The target is a DUF721 domain-containing protein from Aureispira, possibly just one domain of it, and the binder is a nanobody. Every complex described here is a model, and every binding outcome is a prediction drawn from it.

Target sequence: MGFDIERENKKLRYRRTNDAPVGSVILRMLKAYGIEDKYFEARAKQLWHETMGPTISGYTQNIYVKNRKLYITISSASLRQEISYSKEKIRTFINEGIGQDFIKAVMIW

Starting nanobody: EVQLVESGGGLVQAGESLRLSCAASGSVFLIREMGWYRQPPGKQREGVAAIDDDGNTNYAESVKGRFAISKANAKNTVYLQMNSLRPEDTAVYYCKVRRLGFPYWGQGTQVTVSS

Modelled complex:
């Protein structure tokens, strides 16, 4: 008799009734299923395109997350140079949008 | 994209003051520089004042000491305080921002200084 339905119901009710930090339960699940990078990659892609606008999005070839690093490939050499001056601002912006300090570095290729 | 809305233009007499405002909206993350240009009647557009991320300002010689640029970062808004206006300051004044190397321009606001 290892499973405790009342304890599970309390976890579900706690999440529903409190403004606890978004993702505390979700984060544990993502880590348990080994999909944390993929989840935050999707969030980062969304934030990038929503925030940077269609012009910058049109130059953005790929966005991916690996080992807590955010990789952004940019088709324009001059734009790559401009973005490279703001790596820390981009890191902070993405982490704020995803709700935790998950991205440790931004790589512009 | 970046949308720019200018305000504050008008008709004033020589020696008076006027304050222009330009609010940026839309894709405003990583705007590096905001500034003002003007186009006098029949002449080419010329730079007037600019302010960068760090608050460094730059002015055309013809307006130094009379014009002051400032910004409100929380509002993504740049201001141009124009004092001791002269008839030769008459122009369409344009707001410009530079974001990641890309320039964006406002529609312009008329400033007319009568003698």
């Amino acid at each position: 008799m290892g499973f405790d339905i009342e304890r599970e119901n309390k976890k579900l009710r706690y999440r529903r009734t409190n403004d606890a930090p978004v993702g505390s339960v979700i984060l544990r699940m993502l880590k348990a299923y080994g999909i944390e990078d993929k989840y935050f990659e999707a969030r980062a892609k969304q934030l990038w395109h929503e925030t940077m606008g269609p012009t910058i999005s049109g130059y953005t070839q790929n966005i991916y997350v690996k080992n807590r690093k955010l990789y952004i490939t940019i088709s324009s050499a001059s734009l790559r140079q401009e973005i490279s001056y703001s790596k820390e601002k981009i890191r902070t912006f993405i982490n704020e949008g995803i709700g935790q300090d998950f991205i440790k570095a931004v790589m512009i290729w | 994209e970046v949308q720019l809305v200018e305000s504050g233009g008008g008709l004033v007499q020589a020696g008076e003051s006027l304050r222009l405002s330009c609010a940026a909206s839309g894709s405003v993350f990583l705007i590096r520089e905001m500034g003002w240009y003007r186009q006098p009647p029949g002449k080419q557009r010329e730079g007037v004042a600019a302010i960068d991320d760090d608050g460094n300002t730059n002015y055309a010689e013809s307006v130094k000491g009379r014009f002051a640029i400032s910004k409100a970062n929380a509002k993504n808004t740049v201001y141009l305080q124009m004092n001791s206006l002269r008839p030769e300051d008459t122009a369409v004044y344009y707001c410009k921002v530079r974001r990641l190397g890309f320039p964006y321009w406002g529609q312009g606001t008329q400033v007319t200084v009568s003698s």

Residues are numbered sequentially along each chain, not by an antibody scheme. The nanobody sits on a largely helical face of the target. In CDR1, F29 rests against the target's T51, M52, K89, I90 and F93, L30 lies along S86, K89 and I90, and R32 forms a salt bridge with E82 and hydrogen bonds to its backbone and to S86. In CDR3, R99 leans on the target's M52 and hydrogen bonds to its backbone, L100 nestles among I56, L79, E82 and I83, and F102 covers T55, I56, Y59 and L79. CDR2's D53 pairs with the target's K89, and framework E1 hydrogen bonds to its T55.

Each design is one edit to the parent, meaning the best design so far, and is compared with it.

The first design changes S to Y at position 27, in CDR1, and computed binding goes up. The serine only grazes the target's T51, M52 and G53, whereas the tyrosine lies against M52, G53 and P54. Glycine leaves the backbone exposed and proline offers a nonpolar ring, a surface that probably suits a flat aromatic side chain. Y27 is carried forward.

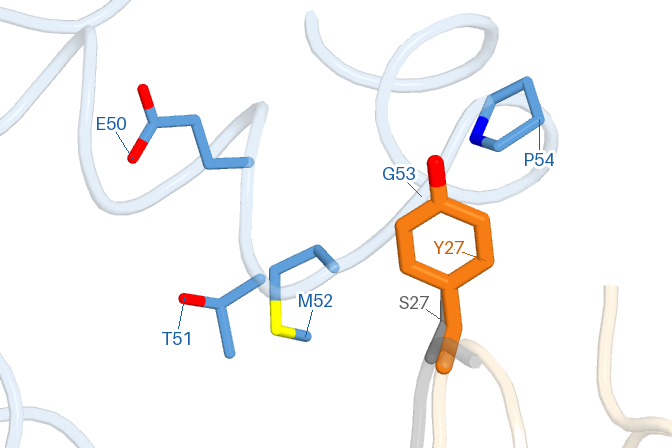
S to Y at position 27 beside the target's M52, G53 and P54, with the old side chain gray, the new one orange and target residues blue. Dashes in these pictures mark polar contacts in a single prediction; the description keeps to bonds found in a majority of the models.

With F to W at position 29, the prediction is essentially unchanged. Tryptophan meets the same target residues as phenylalanine, T51, M52, I90 and F93, while the binder's L30 trades I90 for M52. The larger ring finds no new partner, and F29 stays.

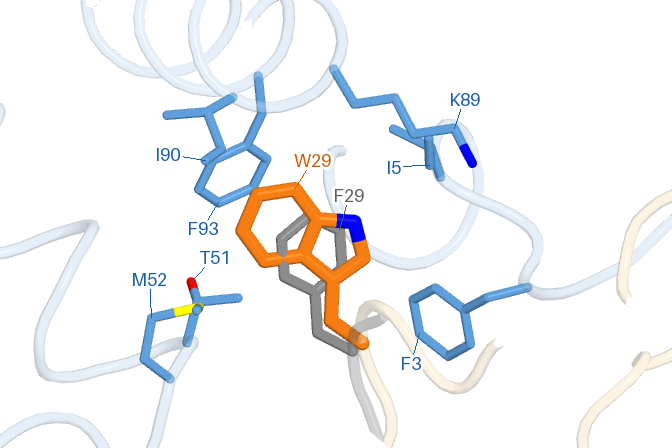
F to W at position 29 near the target's T51, M52, I90 and F93, with the old binder laid onto the new pose.

Changing L to N at position 100, in CDR3, puts the design far behind in the prediction. Leucine sits among the target's I56, L79, E82 and I83, but with asparagine the nanobody cannot be placed reliably. The two are similar in size, so the likely cost is a polar amide in mostly hydrophobic surroundings.

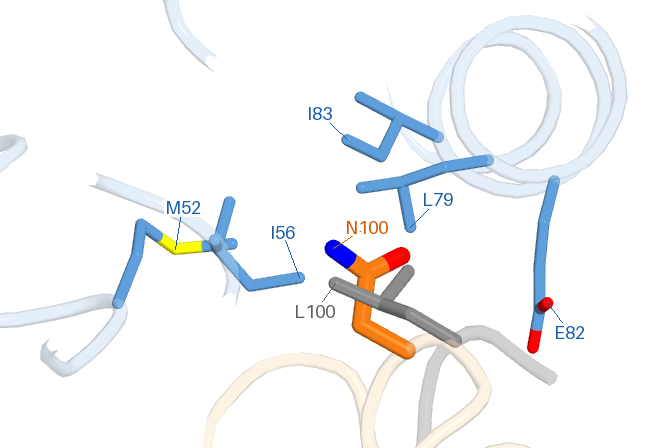
L to N at position 100, with the target's I56, L79, E82 and I83.

Next door, R to E at position 99 sends computed binding sharply down. Arginine lies against the target's M52 and hydrogen bonds to its backbone, while the glutamate design has no dependable pose. Shorter and oppositely charged, glutamate presumably cannot replace arginine as a donor to a backbone carbonyl.

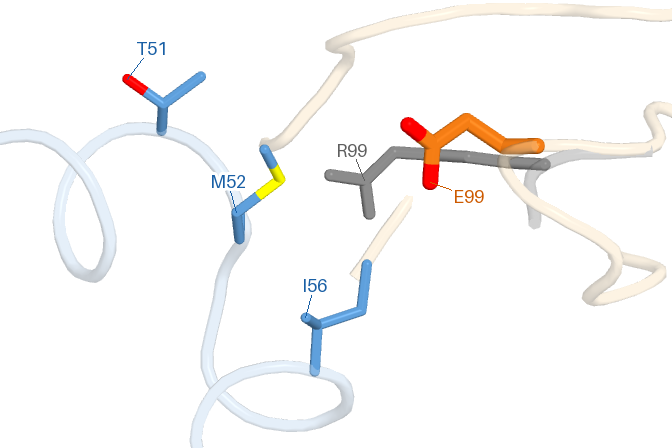
R to E at position 99, with the target's T51, M52 and I56.

An edit of L to R at position 100 scores far below the parent. Leucine's fit against the target's I56, L79 and I83 gives way to an uncertain placement. Although the target's E82 is nearby, a charge seems no more welcome here than the amide.

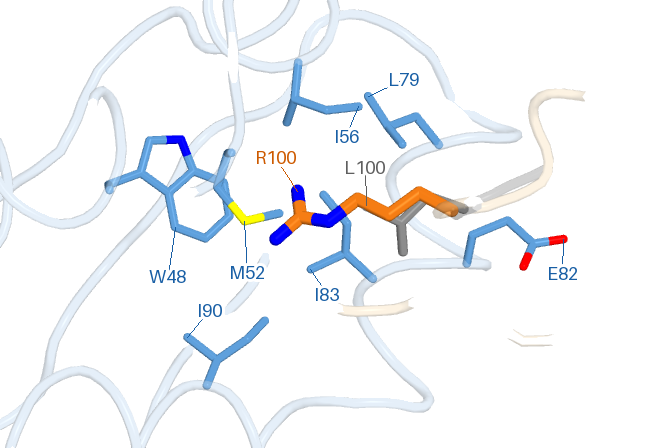
L to R at position 100 near the target's I56, L79, E82 and I83, with the variant laid onto the earlier design's pose.

Back in CDR1, Y to W at position 27 comes out level in the prediction. Tryptophan keeps the target's G53 and P54 and exchanges M52 for E50 and T51, while the binder's L30 picks up M52. Contact seems to be redistributed without net benefit, and the parent keeps Y27.

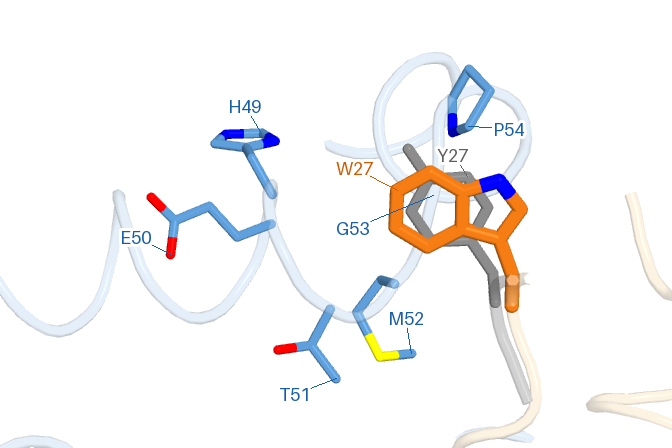
Y to W at position 27, alongside the target's E50 through P54.

Making the edit F to S at position 102 leaves computed binding about where it was. In this parent the phenylalanine touches the target's T55 and I56. Serine makes no lasting contact, though the binder's L30 again gains M52. The ring apparently contributes little at this stage, but without an improvement F102 remains.

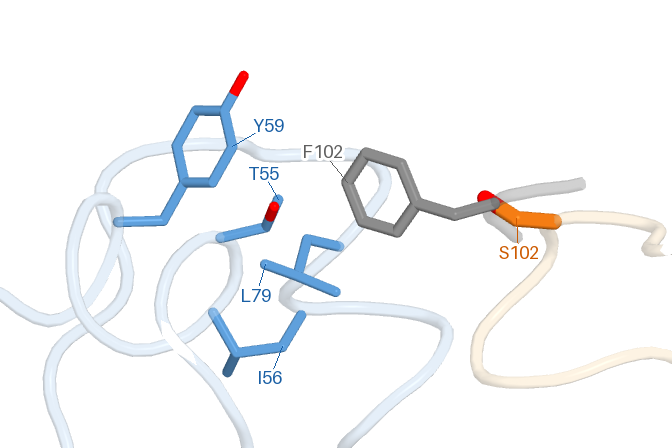
F to S at position 102, with the target's T55, I56, Y59 and L79.

When CDR1 takes R to L at position 32, the modelled interface improves. Arginine's salt bridge and hydrogen bonds with the target's E82 and S86 disappear, and leucine only brushes those residues. The gains lie elsewhere in the binder: R98 now forms a salt bridge with E82, R99 adds a hydrogen bond to the backbone of T51, and L30 reaches M52. Removing one arginine may free E82 for another and let both loops settle. This design becomes the parent.

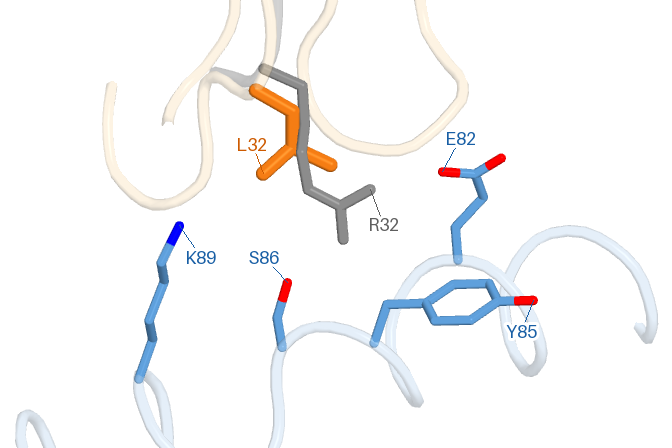
R to L at position 32, with the target's E82, Y85, S86 and K89.

On this parent, F to W at position 29 falls far behind in the prediction. Tryptophan retains the target's T51, M52, I90 and F93 and adds K89, while the binder's L30 loses I90. L30 also lost that contact when the same edit was neutral, so the contacts do not explain the size of the drop.

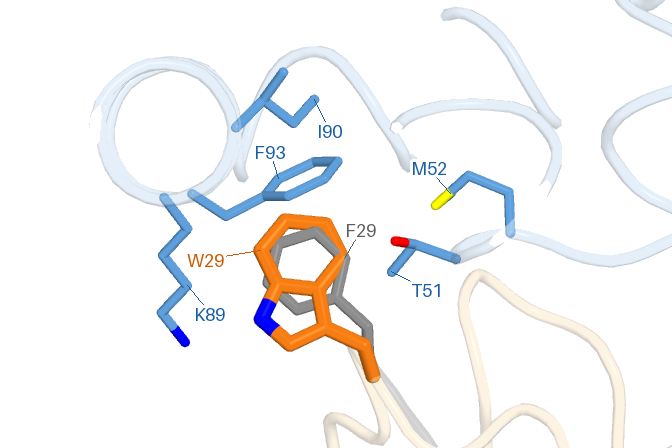
F to W at position 29, among the target's T51, M52, K89, I90 and F93.

Computed binding goes down with L to F at position 100. The ring keeps leucine's partners and also reaches the target's M52, but other binder residues lose theirs: L30 parts from M52, R98 from E82 and F102 from Y59. Phenylalanine is suitably hydrophobic, yet its bulk appears to disturb the surrounding fit.

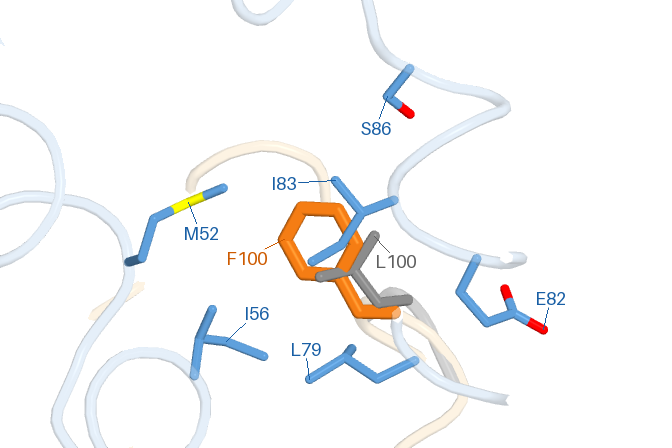
L to F at position 100, with the target's M52, I56, L79, E82 and I83.

Y to W at position 27, now alongside L32, scores below the parent. Tryptophan stays on the target's G53 and P54 and swaps M52 for T51, and the binder's E1 loses its hold on P54 and T55, including a backbone hydrogen bond. The larger ring has gained nothing in either background, and here it may crowd the nanobody's N-terminus.

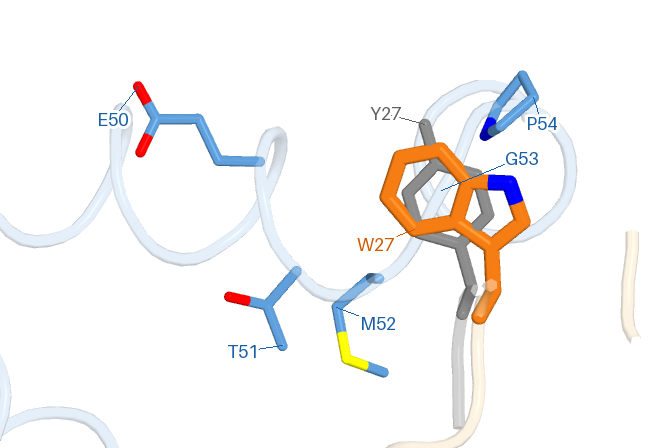
Y to W at position 27, beside the target's T51, M52, G53 and P54.

With G to M at position 101, in CDR3, the modelled interface deteriorates badly. Glycine hardly reaches the target's E82, whereas methionine meets S78 and L79. However, the nanobody shifts and its E1 loses close contact with the target's P54 and T55. The long side chain may fit only by displacing the binder.

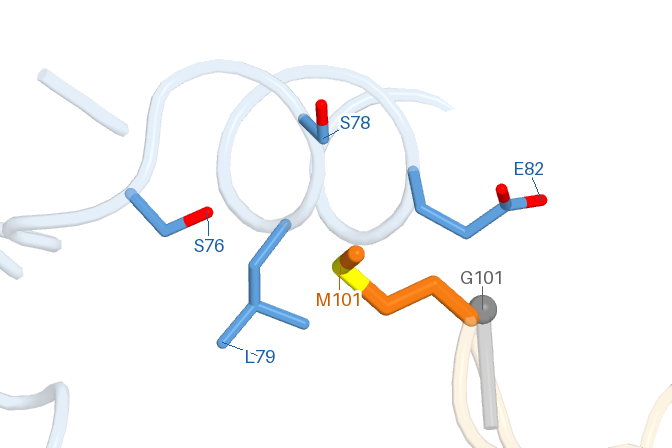
G to M at position 101, with the target's S76, S78, L79 and E82.

The design with F to W at position 102 comes out far behind in the prediction. Both rings touch the target's T55, I56, Y59 and L79, but with tryptophan the pose moves and the binder's E1 no longer rests against T55. Given the neutral serine result in an earlier parent, this position may tolerate shrinking more readily than growing.

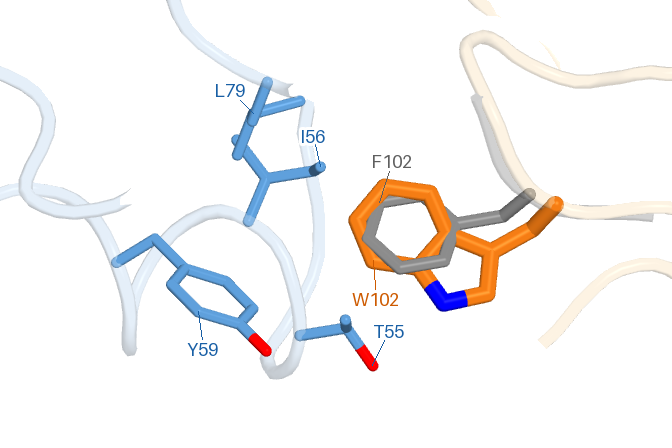
F to W at position 102, against the target's T55, I56, Y59 and L79.

Repeating L to R at position 100 on the current parent lowers computed binding steeply. Once again, losing the leucine between the target's I56, L79 and I83 leaves no trustworthy pose, consistent with a site that disfavors charge.

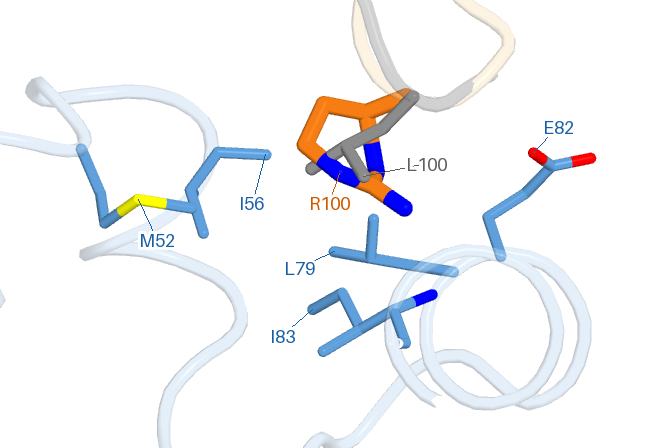
L to R at position 100 by the target's I56, L79 and I83, with the variant superimposed on the earlier design's pose.

R to S at position 99 scores far below the parent. Arginine here hydrogen bonds to the backbone of the target's T51 and M52, and with serine the model finds no convincing placement. Since a neutral replacement fares as poorly as glutamate, the loss of arginine's reach and bonding is a likelier cause than added negative charge alone.

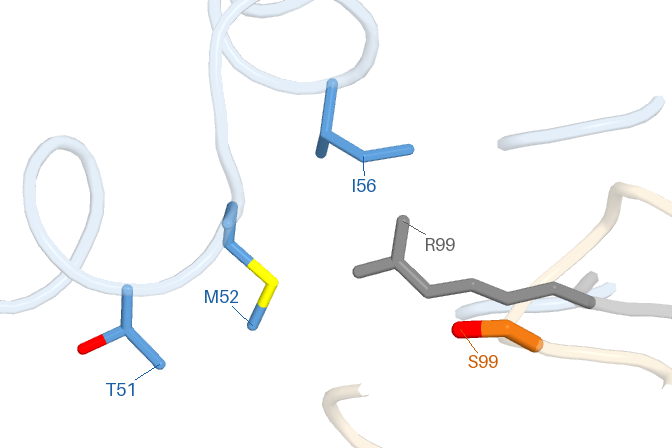
R to S at position 99, with the target's T51, M52 and I56.

Changing G to V at position 101 brings the design out ahead in the prediction. Where glycine merely skims the target's E82, valine sits against both L79 and E82, and the binder's L32 also closes in on E82. A short, branched side chain seems to fill the gap without the displacement seen with methionine. V101 joins the parent.

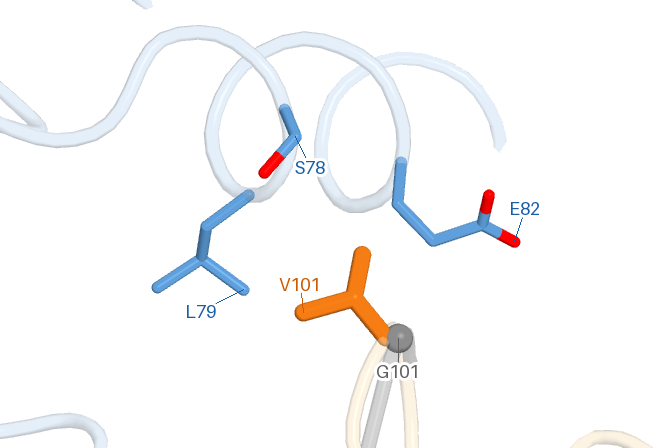
G to V at position 101, with the target's S78, L79 and E82.

With V101 in place, F to W at position 29 makes computed binding go down. The nanobody adopts a different pose, with tryptophan against the target's S78 and E82, away from phenylalanine's site at T51, M52, I90 and F93. That site appears to have no use for the larger ring.

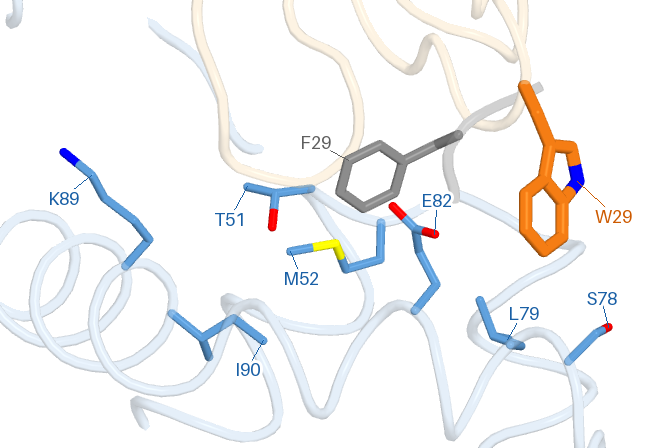
F to W at position 29, with the target's T51, M52, S78, E82 and I90.

The best design overall combines S to Y at position 27, R to L at position 32 and G to V at position 101. Its predicted binding is far better than that of the starting design, and its modelled interface carries moderate confidence.

Final nanobody: EVQLVESGGGLVQAGESLRLSCAASGYVFLILEMGWYRQPPGKQREGVAAIDDDGNTNYAESVKGRFAISKANAKNTVYLQMNSLRPEDTAVYYCKVRRLVFPYWGQGTQVTVSS

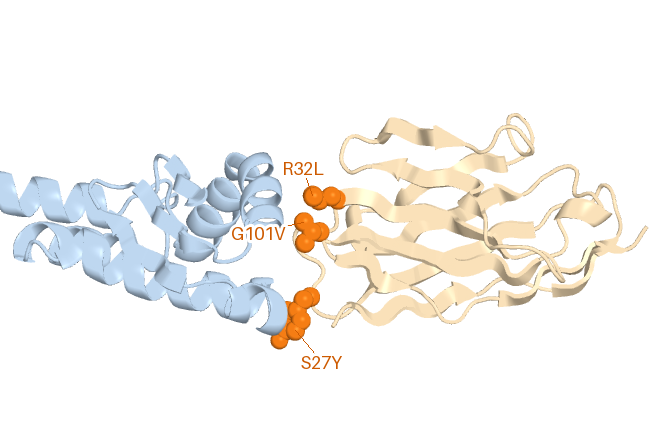
The whole final complex, with the target pale blue, the binder pale orange and the side chains that differ from the start as orange spheres.

For this target, the predictions favor close-fitting hydrophobic side chains around a CDR3 anchor. That anchor is the binder's R99, long enough to donate hydrogen bonds to the target backbone at M52, together with L100, a medium-sized aliphatic residue among the target's I56, L79 and I83. Position 101 suits a compact valine against L79 and E82. In CDR1, the predictions favor tyrosine at 27 over the target's G53 and P54, phenylalanine at 29 by M52, I90 and F93, and leucine at 32, with the binder's R98 supplying the salt bridge to E82.

They disfavor replacing R99 with a short or acidic residue, putting polar, charged or bulkier groups at 100, and placing a long methionine at 101. Tryptophan at 27, 29 or 102 is neutral at best. Extra contact at one position is favored only when the rest of the modelled interface stays seated.